The surface that the binder covers lies on the strands of the target, with a few loop residues at its edge. Much of it is greasy: Ile24, Val63, Leu65, Ile75, Ile77, Val80, Ile118 and Phe255 of the target all belong to it, along with several alanines. Tyr59 and Asp83 add some polarity, and Ala19, Asp20, Thr21 and Leu22 form a loop beside the strands. The target is an outer membrane protein from Ferrimonas, and the sequence here may be only one domain of it.

Target sequence: MKQWICASVLAMMALPVQADTLGIYAGGGSFKGSTSGQLGSDPVDIENDLGLSDDDSGYQAYVALEHPIPLLPNIRIAAVSFDTDGSGALGSDFSFGGVTIPAGATTATSLEYQHTDITLYYELWDTGFDLDLGLTARQMDITTDIRYAAIGDLSAGQASETFDEWVPLLYGAARVDLPLTGLYAGAAIQGVGYSDSSFLDYQVRLGWTFDLVAVDLGVEVGYRVLALDLDEDDVGDLTADIDIDGVFIHGVLHF

The binder is a minibinder of 83 residues. Its helix 1 and helix 3 face the target, and Phe19 and Phe70 are among the residues they bring to it.

Starting design: DNRKPLKLIKTVVSFGIFFAFLYAMSALDDDEDKEEAEELYEEAQEKVEEIIEDEDGSPEDLIKVLVEYFLKVKQLLAKKKSQ

A model of the two together, with the target as the first chain:
Amino acid sequence: MKQWICASVLAMMALPVQADTLGIYAGGGSFKGSTSGQLGSDPVDIENDLGLSDDDSGYQAYVALEHPIPLLPNIRIAAVSFDTDGSGALGSDFSFGGVTIPAGATTATSLEYQHTDITLYYELWDTGFDLDLGLTARQMDITTDIRYAAIGDLSAGQASETFDEWVPLLYGAARVDLPLTGLYAGAAIQGVGYSDSSFLDYQVRLGWTFDLVAVDLGVEVGYRVLALDLDEDDVGDLTADIDIDGVFIHGVLHF
Amino acid sequence: DNRKPLKLIKTVVSFGIFFAFLYAMSALDDDEDKEEAEELYEEAQEKVEEIIEDEDGSPEDLIKVLVEYFLKVKQLLAKKKSQ
């Protein structure tokens, strides 16, 4: 058992709480989306030059603990994994991962994206609709691998770049529930700007939950946009302008 | 890599089980009930680790562990009420 987990349990056990006001929300499922944008300092087009597929799938999940203790923030843990690959032929010379790949080279590219969030937030408004505001610490991992065929004097090979960083984000979310129906609509946005780099993440969702004996179960569908503008001089080792957007479907739980 | 979604879901499921454990500890008054909740918590986290180590482990297996733990906690709390 990790030491900080034990300390967190002891701290929560020392607080006076009422069981009927605690809430645990969880959800997760598949994400299907498209990747677009540009890669590198002398950029190539992710769709047109590298041929990355827009028929790729990923996964997302979240869990949140909401509690009635004053001044103590609520906590949300969330994660995303998304992979895409494709093939193409370069229209110009392209420098990537310490290799210059000549124009005309046939390539096979994979782009792997994942992140894990820890969000601390407060409910600022709860009459008619819910409004949350907070801060996220996001651990991001982006790996791009380009395999190229032999061309001219260059033997077949592989070039790779990675981005593996913690990023702070502002977090906002809103939700409206239709009473007695179990239907809800929600939206969330997270973002930060730093020098020549920026991170933006927004989504909308529609859901339906229904009461069971032990837990509330439901489904939700939505659309999410992850827009990353990365400059290797600011953070990480990757220069890129990456947009990942698509639809998701989740199973959800309210405990 | 087929293992990436499994590890991502594992993190969220483990925290979900932990949150449900915190809920149980806050709602239970009796030391024996708290010990039972802790035993169920450890069992659930052990199942999560077994699924990660299993070559055939799946995200669906992890979600089942989470749902089962939620149900066990609710059953434990319901028995307290019926006293």

Structures and outcomes alike are computed here, and no binding has been measured. Each mutant is compared with the reference, the best design so far, and replaces it only if it ranks better.

## Lysine at position 71

What happens when lysine takes the place of Leu71, on helix 3 of the binder? The mutant ranks far worse, and the starting design stays the reference. Leu71 only grazes Ala214 of the target. With lysine there, the model no longer gives a trustworthy arrangement of the two proteins, so no new contacts can be read. A likely reason is that a positive charge sits poorly beside such a greasy surface, even where the original contact is light.

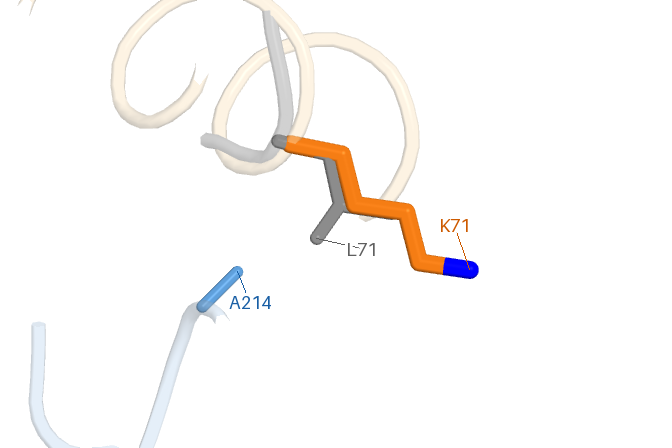
Lysine in place of Leu71 (orange; old side chain gray), laid onto the earlier design's pose, with the target's Ala214 in blue. Dashes in these pictures mark polar contacts in a single prediction; some don't hold up in repeat predictions, and the text doesn't count them.

## Isoleucine at position 23

Tyr23, on helix 1, is large, aromatic and able to hydrogen-bond. Would isoleucine serve better? It does: the mutant ranks better and becomes the reference. The tyrosine side chain hydrogen-bonds to the backbone of the target's Ala19 and packs against Ala19, Leu22 and Phe255. Isoleucine gives up the hydrogen bond and the Ala19 contact, keeps Leu22 and Phe255, and adds Ile24 and Leu65. The swap probably helps because a compact, fully nonpolar side chain suits these nonpolar neighbors.

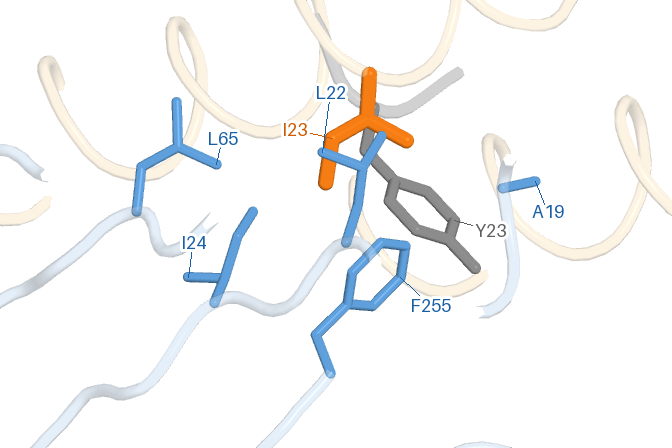
Isoleucine in place of Tyr23, with the target's Ala19, Leu22, Ile24, Leu65 and Phe255.

## Serine at position 70

Can helix 3 do without the ring of Phe70, if serine stands in its place? Predicted affinity falls sharply, and the reference is unchanged. Phe70 packs against Ile24, Leu253 and Phe255 of the target; serine still reaches Ile24 and Phe255 but loses Leu253. The binder also shifts, and elsewhere Lys4 loses its salt bridge with Glu112, Phe19 its contact with Ala64, and Val73 its contact with Phe255. Serine is small and polar, so it probably cannot replace the greasy bulk of phenylalanine.

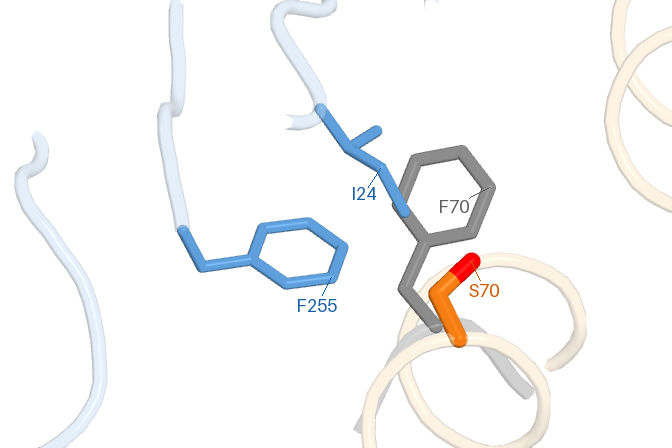
Serine in place of Phe70, with the old binder laid onto the new pose and the target's Ile24 and Phe255 shown.

## Glutamate at position 5

Pro5 lies near the start of helix 1. What if it becomes glutamate? The mutant ranks better, so the swap is carried forward. Both residues pack against the target's Tyr59, so the direct contact hardly changes. The binder shifts, though: Leu8 gains Tyr59, Phe15 gains Ile118 and Phe19 gains Ile77, while Phe19 lets go of Ile24, Val63 and Ala64. With contacts both won and lost, they don't show clearly why the ranking improves.

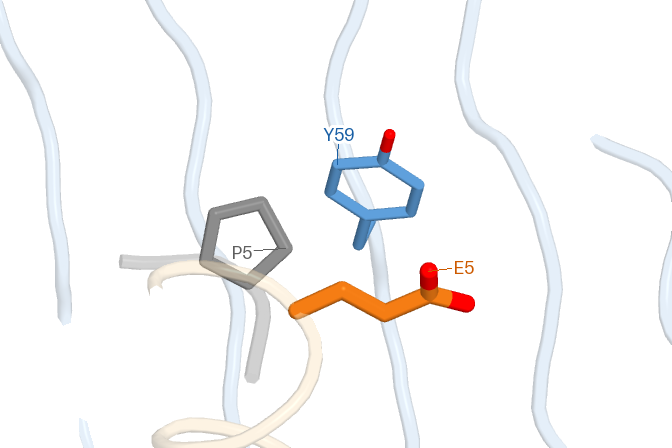
Glutamate in place of Pro5, beside the target's Tyr59.

## Proline at position 29

Asp29 sits in a loop of the binder and has no steady contact with the target. Is it therefore free to become proline? Apparently not, since this mutant ranks far worse and the reference stays. Proline touches nothing on the target either, yet the whole pose moves. Lys4 trades its salt bridges with Asp83 and Glu112 for one with Asp164, Leu8 picks up Gln139 and Trp166, and Glu5 leaves Tyr59. The effect seems to be indirect, and the contacts don't say how a loop residue brings it about.

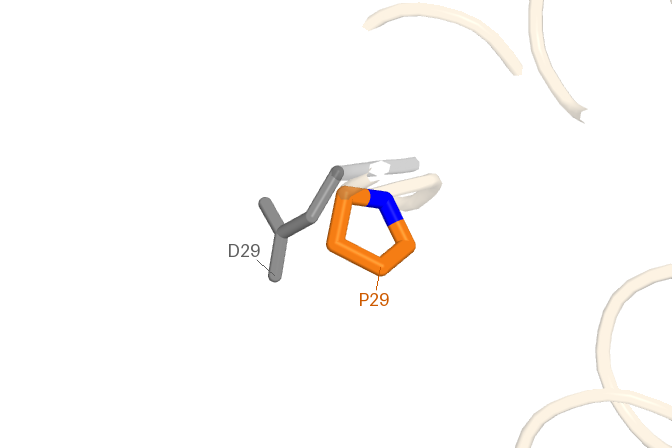
Proline in place of Asp29, with the old binder laid onto the new pose; no target residue is close enough to be drawn.

## Serine at position 1

Does the first residue of the binder matter, if serine replaces Asp1? To a degree: the mutant ranks worse, and the reference holds. Asp1 has only a faint contact with the target's Tyr59, and serine has no steady one. Farther along, Phe15 loses Ile118. The swap also removes a negative charge, but nothing in the contacts shows that charge at work, so the cause stays open.

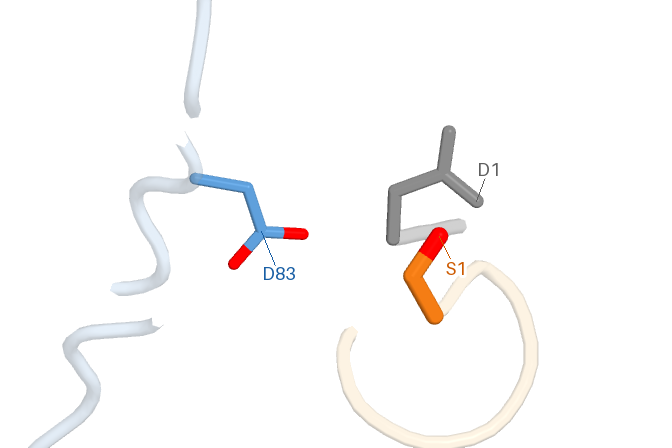
Serine in place of Asp1, with the old binder laid onto the new pose and the target's Asp83 shown.

## Isoleucine at position 15

Phe15 faces two isoleucines of the target, Ile77 and Ile118. Could isoleucine do the same job? Nearly so: the mutant ranks about the same as the reference, which is kept. Ile15 holds on to Ile118 but not Ile77. The pose also moves, with Lys4 leaving Asp83 and Glu112 for Asp164, Leu8 reaching Gln139 and Trp166, and Glu5 dropping Tyr59. Those are the very changes seen with proline at position 29, so they cannot by themselves account for that mutant's poor ranking. Here, the position may simply accept another greasy side chain.

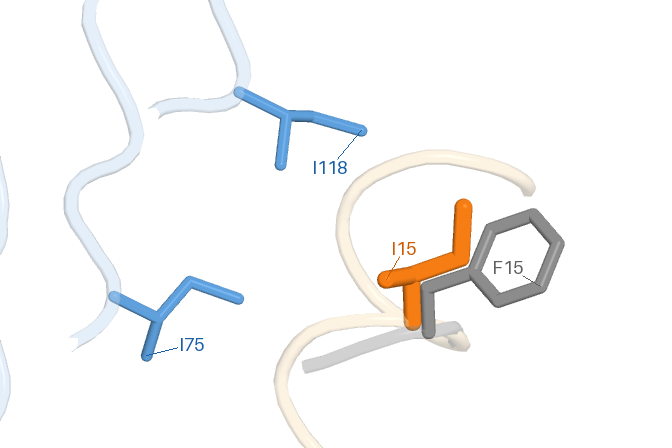
Isoleucine in place of Phe15, with the old binder laid onto the new pose and the target's Ile75 and Ile118 shown.

## Phenylalanine at position 23

If a greasy residue suits position 23, would a larger one, phenylalanine in place of Ile23, do even more? The answer is a large drop in predicted affinity, and isoleucine stays. Ile23 packs against Leu22, Leu65 and His67 of the target, whereas phenylalanine keeps only Leu22. As the pose shifts, Phe19 gains Val63, Ala64 and Leu65 but loses Ile118, Val12 loses Ala78, and Phe70 loses Val63. The ring is probably too bulky here, which would also fit the earlier gain on replacing tyrosine.

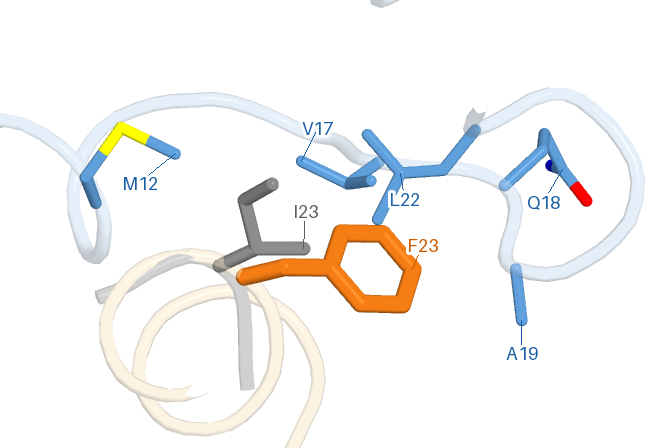
Phenylalanine in place of Ile23, with the old binder laid onto the new pose and the target's Met12, Val17, Gln18, Ala19 and Leu22 shown.

## Arginine at position 19

Phe19, on helix 1, packs against Ile75, Ile77 and Ile118 of the target. How does arginine fare there? Very badly: it ranks far worse, and the reference remains. The model finds no reliable placement for this mutant, so its contacts cannot be described. The plainest reading is that a charged side chain finds no partner among three isoleucines.

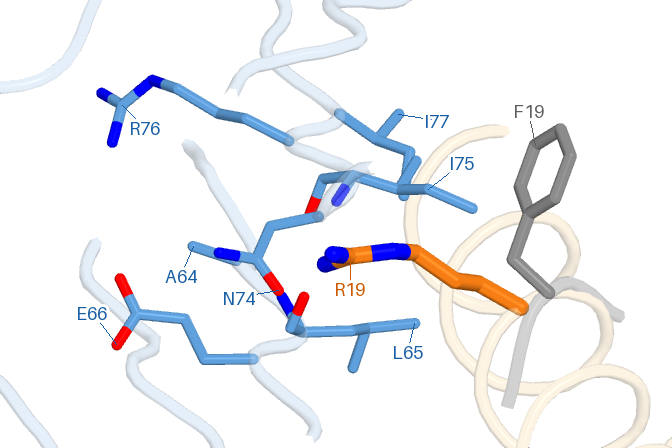
Arginine in place of Phe19, laid onto the earlier design's pose, near the target's Ala64, Leu65, Glu66, Asn74, Ile75, Arg76 and Ile77.

## Valine at position 19

Valine in place of Phe19 brings no charge and stays greasy. Is that enough? It isn't, as this mutant also ranks far worse and the reference stands. Again the model settles on no dependable pose, so the contacts with Ile75, Ile77 and Ile118 cannot be followed into the mutant. Valine is much smaller than phenylalanine, which suggests that this site needs bulk as well as greasiness.

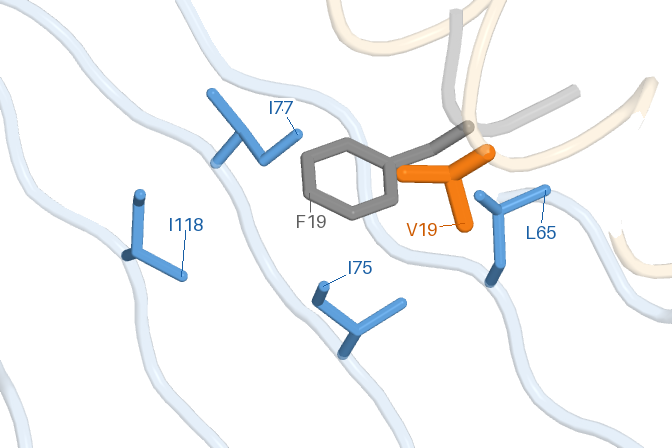
Valine in place of Phe19, near the target's Leu65, Ile75, Ile77 and Ile118.

## Glutamate at position 67

Val67, on helix 3, lightly touches Leu253 and Phe255 of the target. Can such a marginal spot take glutamate? Predicted affinity falls a long way, and the swap is dropped. Glutamate makes only a slight contact, with Leu217, and the binder shifts. Phe19 gains Ile24, Val63 and Ala64 but loses Ile77, while Val12 loses Ala78 and Phe15 loses Ile118. A negative charge is probably unwelcome near these greasy residues.

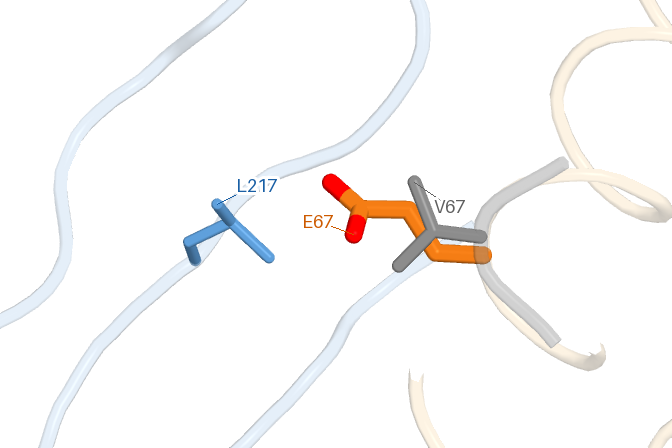
Glutamate in place of Val67, with the old binder laid onto the new pose and the target's Leu217 shown.

## Methionine at position 77

What does methionine do in place of Leu77, toward the end of helix 3? The mutant ranks better and becomes the reference. Leucine grazes the target's Leu22; methionine touches Leu22 and Thr21, both lightly. Elsewhere, Lys4 loses its salt bridge with Glu112 and Phe15 loses Ile118. Both side chains are greasy and similar in size, and so small a change in contact doesn't really explain the gain.

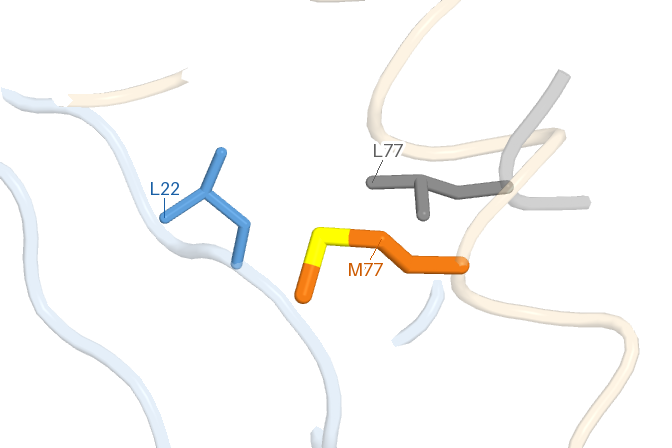
Methionine in place of Leu77, near the target's Leu22.

## Arginine at 4, leucine at 15, tyrosine at 27

Three swaps now arrive together on helix 1: arginine in place of Lys4, leucine in place of Phe15, and tyrosine in place of Ala27. Do they improve the design as a set? Yes, the triple mutant ranks better and is the new reference. Lys4 has a salt bridge with the target's Asp83, while Arg4 only brushes Tyr59 and Asp83. Leu15 keeps Ile77 but not Thr116. Tyr27 packs against Ile69, which Ala27 scarcely reaches. On helix 3, Met77 and Lys81 now pack against Thr21. The larger side chain at 27 may contribute, but no mutant separates the three, so none can take the credit.

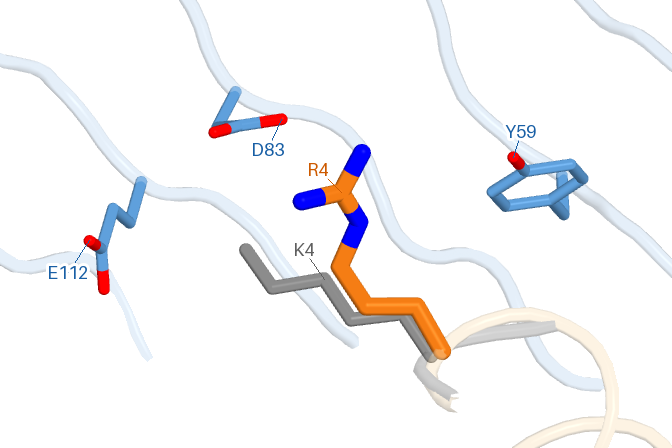
Arginine in place of Lys4, one of the three swaps, near the target's Tyr59, Asp83 and Glu112.

## Tyrosine at position 19

Tyrosine in place of Phe19 keeps the ring and adds a hydroxyl. Does that small addition matter? It does, for the mutant ranks worse and the reference is kept. Phe19 packs against Ile75, Ile77 and Ile118; the tyrosine side chain hydrogen-bonds to the backbone of the target's Pro73 and packs against Pro73, Ile75 and Leu120. The pose shifts, so that Arg4 forms a salt bridge with Asp141, Leu8 exchanges Tyr59 and Gln60 for Gln139, Val12 gains Thr116, and Glu5 loses Tyr59. The added polarity probably suits this greasy site less well, despite the new hydrogen bond.

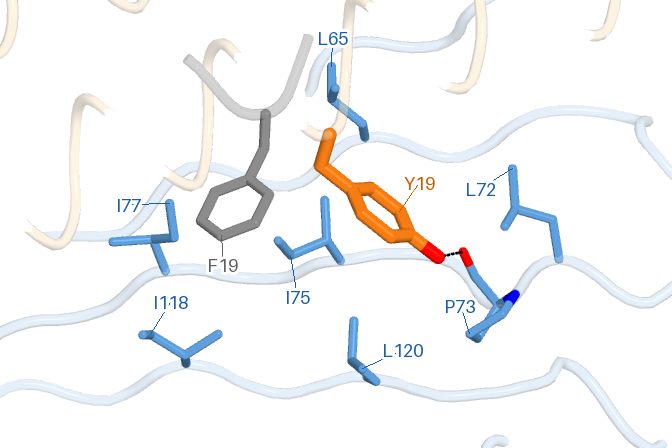
Tyrosine in place of Phe19, near the target's Leu65, Leu72, Pro73, Ile75, Ile77, Ile118 and Leu120.

## Phenylalanine at position 66

Leu66, on helix 3, barely meets Ala26 and Val63 of the target. Would phenylalanine, which can reach farther, raise predicted affinity? It makes no real difference: the mutant ranks about the same, and the reference stays. Phe66 does pack against Ile24, Ala26, Val63 and Phe255, while Phe70 trades Val63 for Leu22. More contact brings no better ranking here, and the contacts don't show what offsets it.

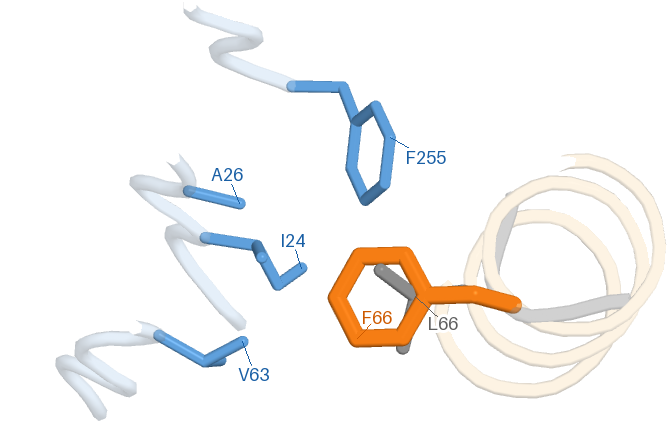
Phenylalanine in place of Leu66, near the target's Ile24, Ala26, Val63 and Phe255.

## The best design and its lessons

The best design overall is the triple mutant, which also carries glutamate at 5, isoleucine at 23 and methionine at 77. It ranks far better than the starting design, and its interface is modelled with confidence.

Final design: DNRRELKLIKTVVSLGIFFAFLIAMSYLDDDEDKEEAEELYEEAQEKVEEIIEDEDGSPEDLIKVLVEYFLKVKQLMAKKKSQ

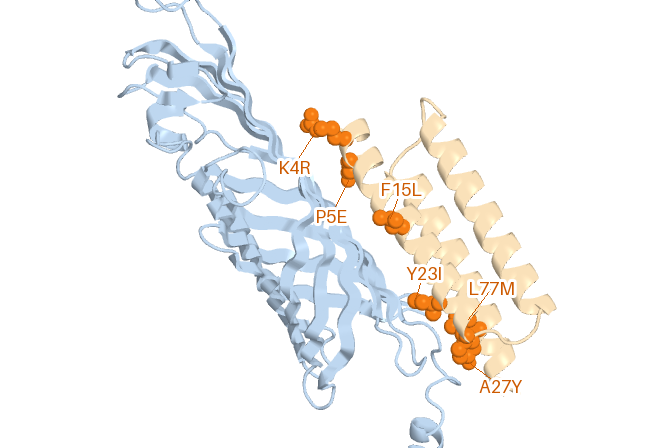
The whole final complex, with the target in pale blue, the binder in pale orange, and the side chains that differ from the start as orange spheres.

What the predictions favor for this target is a greasy, well-shaped face on helix 1, backed by helix 3. Position 19 is the most closely tested: it wants phenylalanine, since arginine and valine do far worse and tyrosine does worse. Position 23 favors isoleucine over either aromatic residue tried. Position 70 needs more than serine offers, and its phenylalanine packs against Ile24, Val63, Leu65 and Phe255 of the target in the final design. Leu8 and Val12 also cover much of the strand surface, though no swap tests them.

Other positions are more forgiving or less clear. Position 15 accepts isoleucine about as well as phenylalanine, and leucine appears there only as part of the winning set. Position 66 takes leucine or phenylalanine equally well. Glutamate at 5 and methionine at 77 are each favored, for reasons the contacts leave open, and tyrosine at 27 is promising but not isolated.

The thing to avoid is charge on the greasy face, as at 19, 67 and 71, even where the original residue barely meets the target. Charge at the edge is another matter, as Glu5 shows. Proline at 29 and serine at 1 are also disfavored, a reminder that residues with little or no contact can still matter. Finally, adding contacts is no goal in itself: a hydrogen bond is lost in one better-ranked mutant and gained in a worse one.